# Mutating a helical minibinder against a DUF2147 protein

The target was a DUF2147 domain-containing protein from Caulobacteraceae. Its binding site was a patch of strands and loops, rich in phenylalanine and dotted with polar and charged side chains.

Target sequence: MKTAALTLAALLMLGYAAQAQTDPVAGTWKLKGKVQTFGFTLTCRFTRSGDTLGGTCFDGGTNKAHPLKSGRVTGDKVVWTYGSDFMGQKFDVTYSGVVKGGAISGEVDAAGRKGSFSGAR

Starting binder, 70 residues: SEEEIDKIVEIFEPFLKKLVKKKGLKEELVEELKKVVREGVKSFISKGGNNLQDLLNLLEEEVMEVVKQQ

Every structure here came from a model, and every effect on binding was computed rather than measured.

At the start, the binder's first helix lay against target Q36, F86, M87, Q89, F91 and R113. Binder I8, F44, I45, L52 and L55 gathered around target F38, while the backbones of binder N50 and L52 hydrogen-bonded to that of target G39. Farther along, the third helix met target F86 and M87.

## Step 1: L52K and Q53F

The calculation for L to K at position 52 with Q to F at position 53 gave weaker binding than the start. In the third helix, binder F53 gained packing against target F40 and D59, but K52 lost the leucine's contact with target V35. Placing a charge beside target F38 and F40 may have cost more than the new ring gained. Both mutations were dropped.

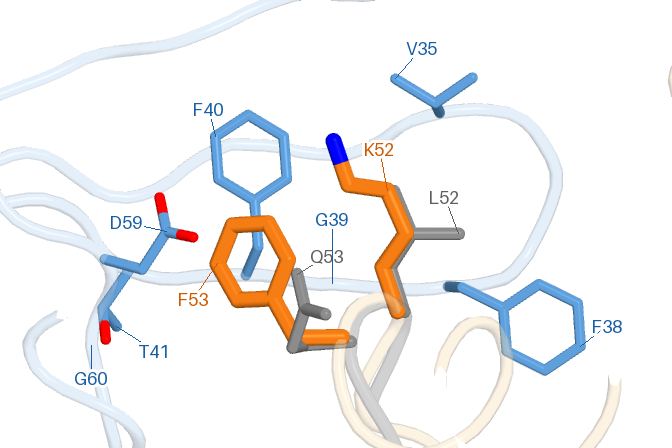
L to K at position 52 and Q to F at position 53, with old side chains gray, new ones orange, and target residues including V35, F38, F40 and D59 blue. The close-ups each come from a single predicted structure, whose polar contacts are dashed; some don't hold up in repeat predictions, and the text doesn't count them.

## Step 2: F15S and N51E

With F to S at position 15 and N to E at position 51, the binder was predicted to bind far worse. In the first helix, binder F15 had covered target F86, Q89 and F91, with a backbone hydrogen bond to Q89. Serine kept only the F86 contact. New hydrogen bonds from binder loop residue E51 to target T41 apparently did not compensate, and the start remained the current lead.

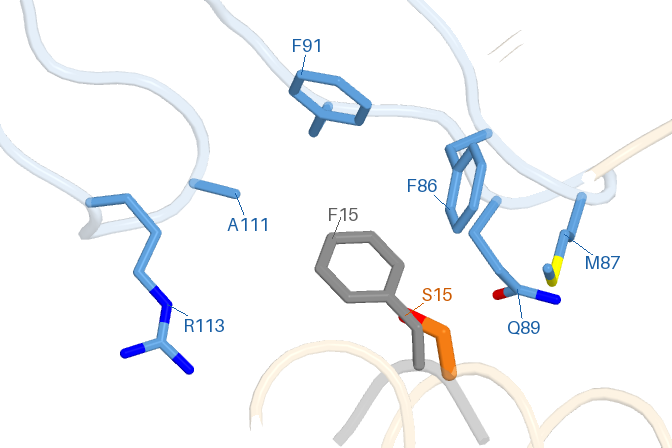
F to S at position 15, beside target F86, Q89 and F91.

## Step 3: L19R and E60M

L to R at position 19 plus E to M at position 60 made a predicted poorer binder than the current lead, and neither was kept. Binder residue 19 still only grazed target M87 and Q89, and M60 rested on target M87 as the glutamate had. These contacts did not explain the loss.

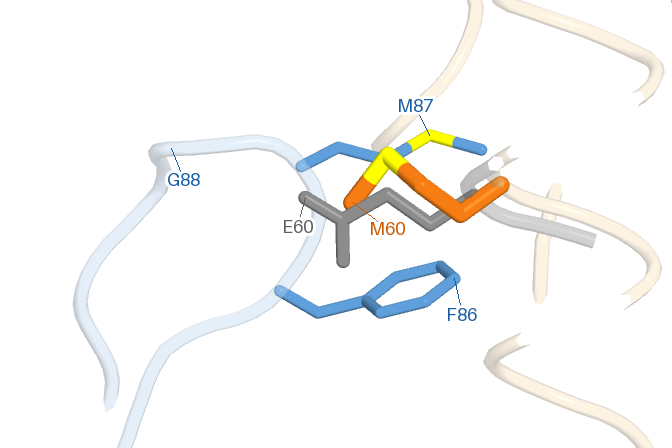
E to M at position 60, near target F86, M87 and G88.

## Step 4: L16N and L52I

In the model, L to N at position 16 with L to I at position 52 seemed neutral for binding. Binder N16 largely let go of target M87. I52 lost target V35 but held on to F38, F40 and the G39 backbone, suggesting that the V35 contact was dispensable. The current lead stood.

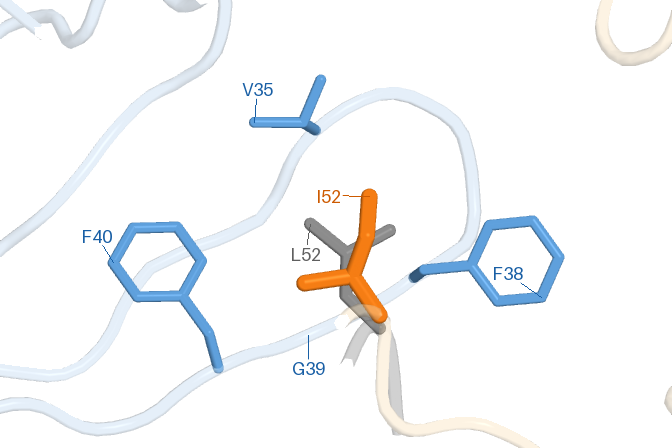
L to I at position 52, among target V35, F38, G39 and F40.

## Step 5: F15V and L19M

The predicted effect of F to V at position 15 and L to M at position 19 was reduced binding. Binder V15 touched target M87 and Q89 but gave up F86, F91 and the backbone hydrogen bond, while binder M19 stayed peripheral. Valine plausibly offered too little in exchange for the ring, and the pair was discarded.

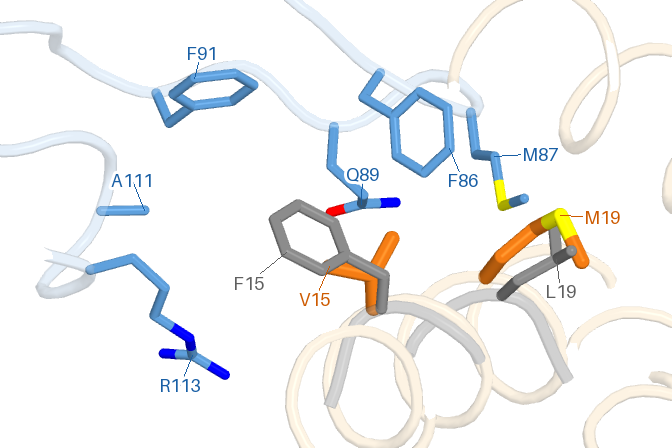
F to V at position 15 and L to M at position 19, with target F86, M87, Q89 and F91.

## Step 6: F12W, N50D, L52Q and E60Q

For F to W at position 12, N to D at position 50, L to Q at position 52 and E to Q at position 60, computed binding was far weaker. The original residues had engaged both the F38 and F86 regions of the target. The mutant could not be placed reliably, so it was dropped with no single culprit identified.

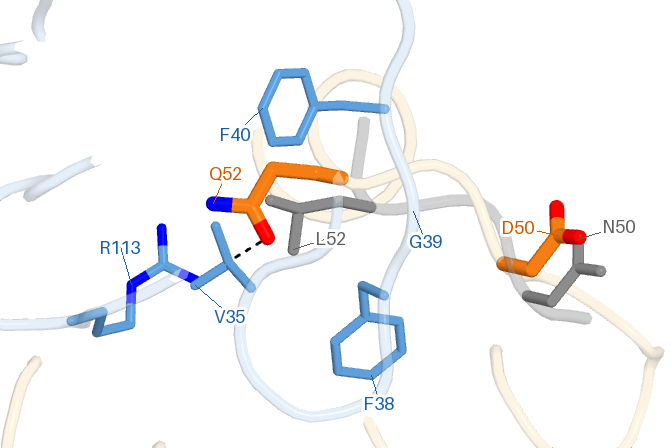
L to Q at position 52 and N to D at position 50, near target F38, G39 and F40.

## Step 7: F12W, G49L, L55F and L56Y

Given F to W at position 12, G to L at position 49, L to F at position 55 and L to Y at position 56, the binder was expected to bind far worse. Again, no trustworthy complex emerged. Each mutation enlarged a residue near target F38 or F86, so crowding was one possible cause. None was carried forward.

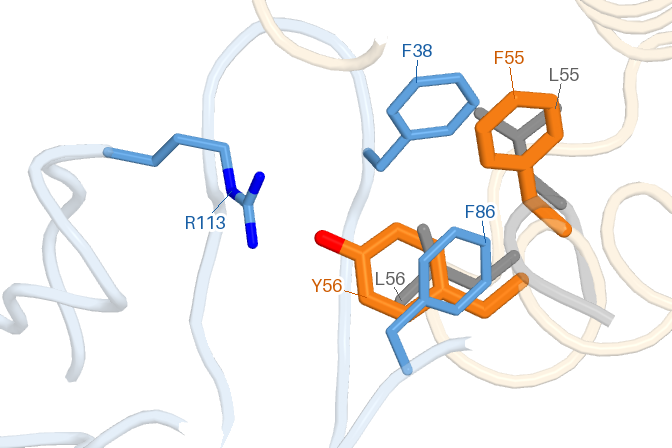
L to Y at position 56 and L to F at position 55, with target F38, F86 and R113.

## Step 8: F15W and G49F

F to W at position 15 with G to F at position 49 was predicted to be on par with the current lead, which stayed. Binder W15 preserved the phenylalanine's contacts and also reached target A111, so a larger ring apparently fitted. In the binder's loop, F49 found no lasting partner on the target.

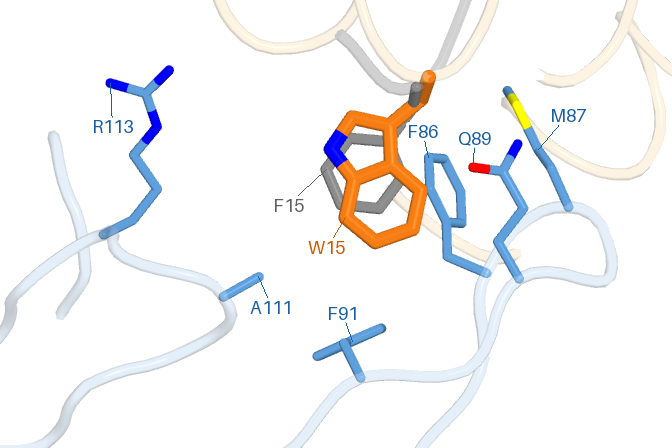
F to W at position 15, beside target F86, Q89, F91 and A111.

## Step 9: I11T and Q53Y

I to T at position 11 with Q to Y at position 53 seemed to help binding in the model. Binder Q53 had only brushed target D59, whereas tyrosine lay against F40, D59 and G60 and hydrogen-bonded to the T41 backbone. A ring with a polar tip probably suited this mixed surface. Binder T11 lost packing against target Q36 but still touched and hydrogen-bonded to R113. Neither mutation was tested alone, and both entered the current lead.

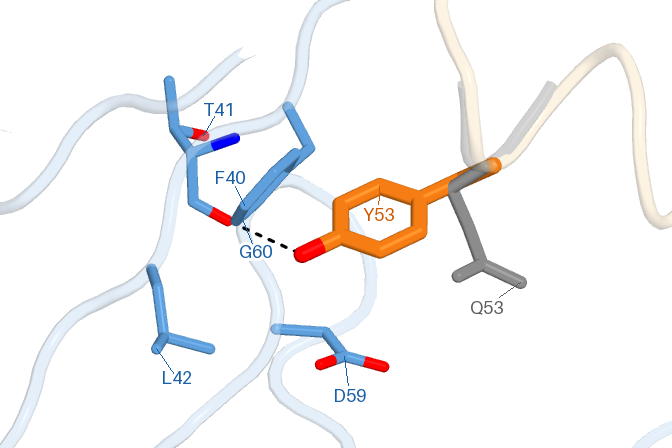
Q to Y at position 53, with target F40, T41, D59 and G60.

## Step 10: K7V and F15Q

The effect of K to V at position 7 and F to Q at position 15 was predicted binding comparable to the current lead. Binder residue 7 remained marginal. Q15 lost the aromatic packing, yet kept the backbone hydrogen bond to target Q89 and bonded to target R113. Together with new contacts from binder F12, L19 and E60, that may have offset the missing ring. Neither mutation was adopted.

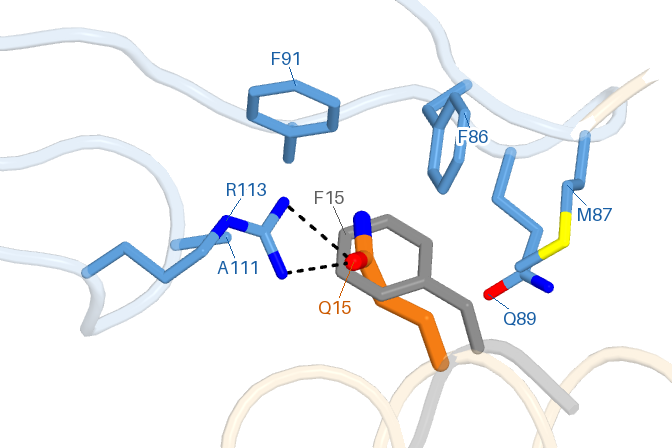
F to Q at position 15, near target F86, Q89 and R113.

## Step 11: L19T and K22Q

Computed binding for L to T at position 19 with K to Q at position 22 was about unaltered. Binder T19 settled against target M87, and residue 22 traded a glancing contact with target G88 for one with Q89. This end of the first helix seemed to offer little, and the current lead was retained.

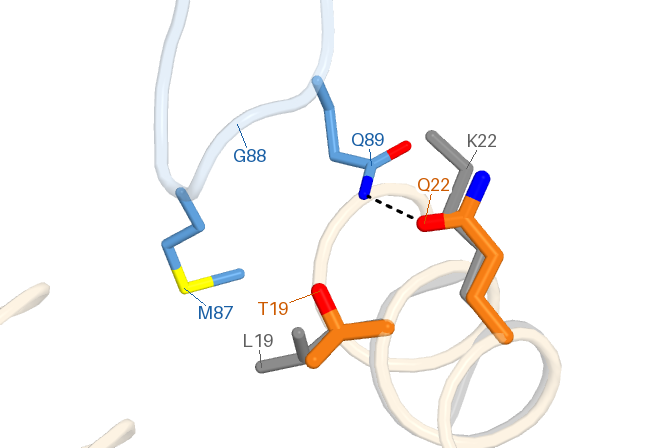
L to T at position 19 and K to Q at position 22, beside target M87, G88 and Q89.

## Step 12: F15Y and E60S

With F to Y at position 15 and E to S at position 60, the binder was predicted to bind far worse. Binder Y15 kept target F86, Q89 and F91, but lacked the current lead's A111 contact and backbone hydrogen bond to Q89. The short binder S60 scarcely reached target M87. Either change could have mattered, and both were rejected.

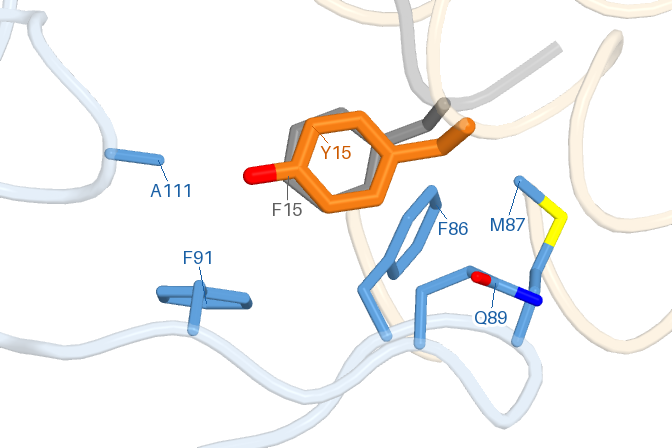
F to Y at position 15, with target F86, Q89, F91 and A111.

## Step 13: K18N and L56M

K to N at position 18 plus L to M at position 56 gave a predicted better binder than the current lead. Binder N18 stayed against target Q89 and added a hydrogen bond to it, something an amide does readily. M56 lay on target F86 as leucine had. The new bond was the visible difference, though flexible methionine may also have fitted better. Both were carried forward.

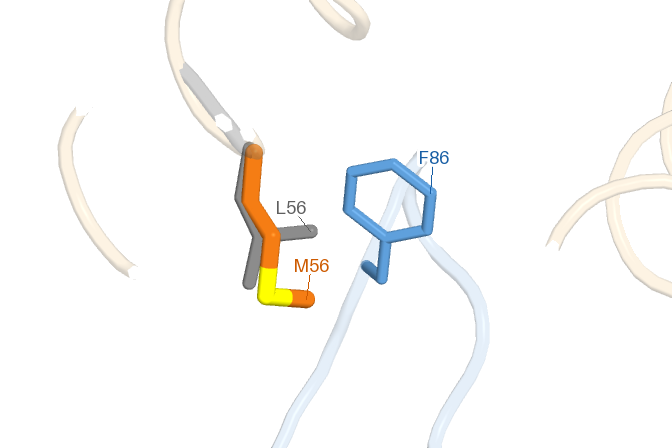
L to M at position 56, beside target F86.

## Step 14: I8Y, P14G, Y53D and M56K

I to Y at position 8, P to G at position 14, Y to D at position 53 and M to K at position 56 seemed to hurt modelled binding badly. Binder D53 lost the tyrosine's packing and hydrogen bonds and brought a negative charge close to target D59, where repulsion was likely. K56 put a charge against hydrophobic target F86, while G14 stayed peripheral. Hydrogen bonds from binder Y8 to target T37 and F38 did not rescue the set, which was dropped.

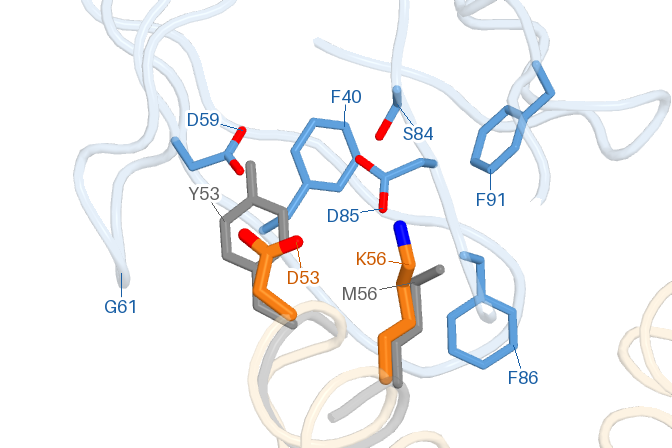
Y to D at position 53 and M to K at position 56, near target F40, D59 and F86.

## Step 15: F12Y, N50K, Y53R and N57A

The predicted effect of F to Y at position 12, N to K at position 50, Y to R at position 53 and N to A at position 57 was improved binding. Binder R53 formed a salt bridge with target D59 while preserving the F40 packing and the bond to the T41 backbone. Binder Y12 stayed on target F86 and added a hydrogen bond to R113. K50 kept the backbone pairing with target G39, and binder residue 57 remained off the interface. Positions 12 and 53 were plausible contributors, but all four mutations entered the current lead together.

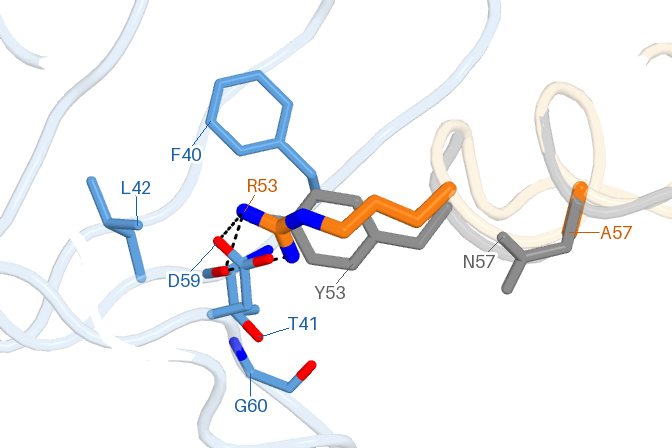
Y to R at position 53 and N to A at position 57, with target F40, T41 and D59.

## Step 16: L16H and N51S

The calculation for L to H at position 16 with N to S at position 51 gave weaker binding, so neither was kept. Binder H16 still met target M87, and S51 still only skimmed target F38 and G39. Binder R53 lost its packing against target F40, but the mutated positions themselves offered no clear explanation.

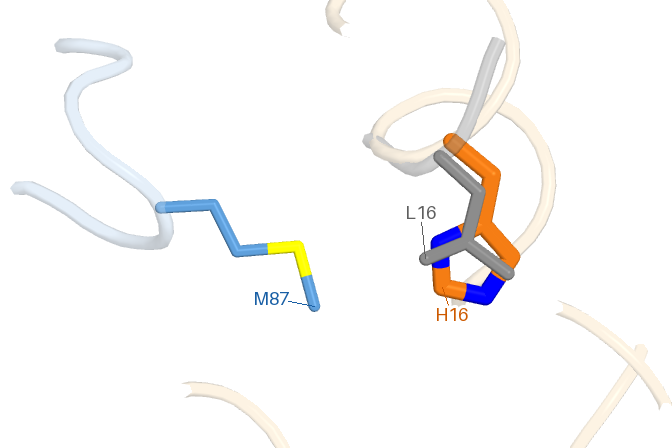
L to H at position 16, beside target M87.

## Step 17: P14A, R53Y, E60I and V63A

With P to A at position 14, R to Y at position 53, E to I at position 60 and V to A at position 63, the binder was expected to bind far worse. No dependable arrangement on the target was found. Tyrosine could not keep the salt bridge but had served at position 53 before, so changing binder E60 and V63, both against target M87, may have contributed. The set was discarded.

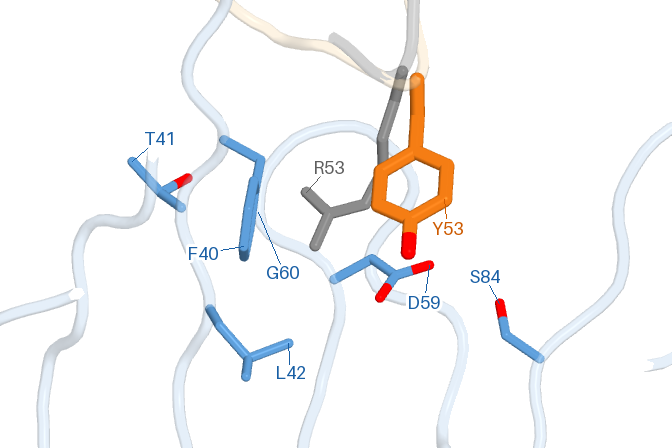
R to Y at position 53, near target F40, T41 and D59.

## The final design

The best design came from step 15 and was predicted to bind far better than the start. It carried T11, Y12, N18, K50, R53, M56 and A57.

Final sequence: SEEEIDKIVETYEPFLKNLVKKKGLKEELVEELKKVVREGVKSFISKGGKNLRDLMALLEEEVMEVVKQQ

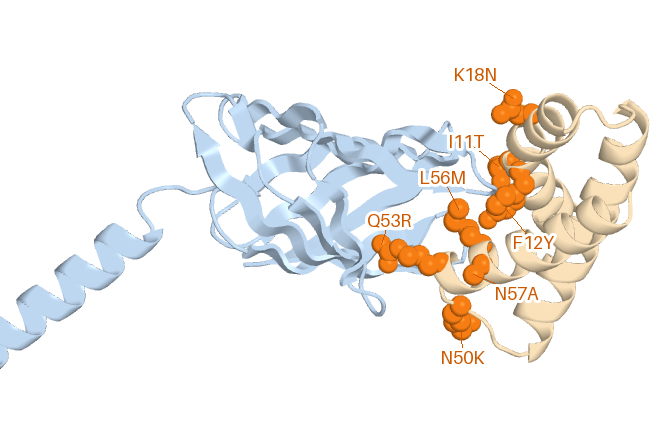
The final complex, with the target pale blue, the binder pale orange, and side chains that differ from the start as orange spheres.

## What this target wants

The predictions favored hydrophobic cover in two areas: binder I8, F44, I45, L52 and L55 around target F38, and binder Y12, F15, L16, M56 and V63 over target F86 and M87. Binder positions 50 and 52 also paired with the backbone of target G39.

Around that cover, they favored side chains offering a polar interaction: binder R53 for target D59, Y12 for target R113, N18 for target Q89 and T11 for target Q36. These arrived in groups, so their individual worth remained uncertain. At binder position 15, phenylalanine was retained, and the tolerated replacements, tryptophan and glutamine, both preserved the backbone bond to target Q89.

The predictions disfavored designs with an acid at binder position 53, lysine at 52 or 56, tryptophan at 12, or serine, valine or tyrosine at 15. Every design that replaced binder E60 also fared worse. Each of these came with other mutations, so treat them as cautions.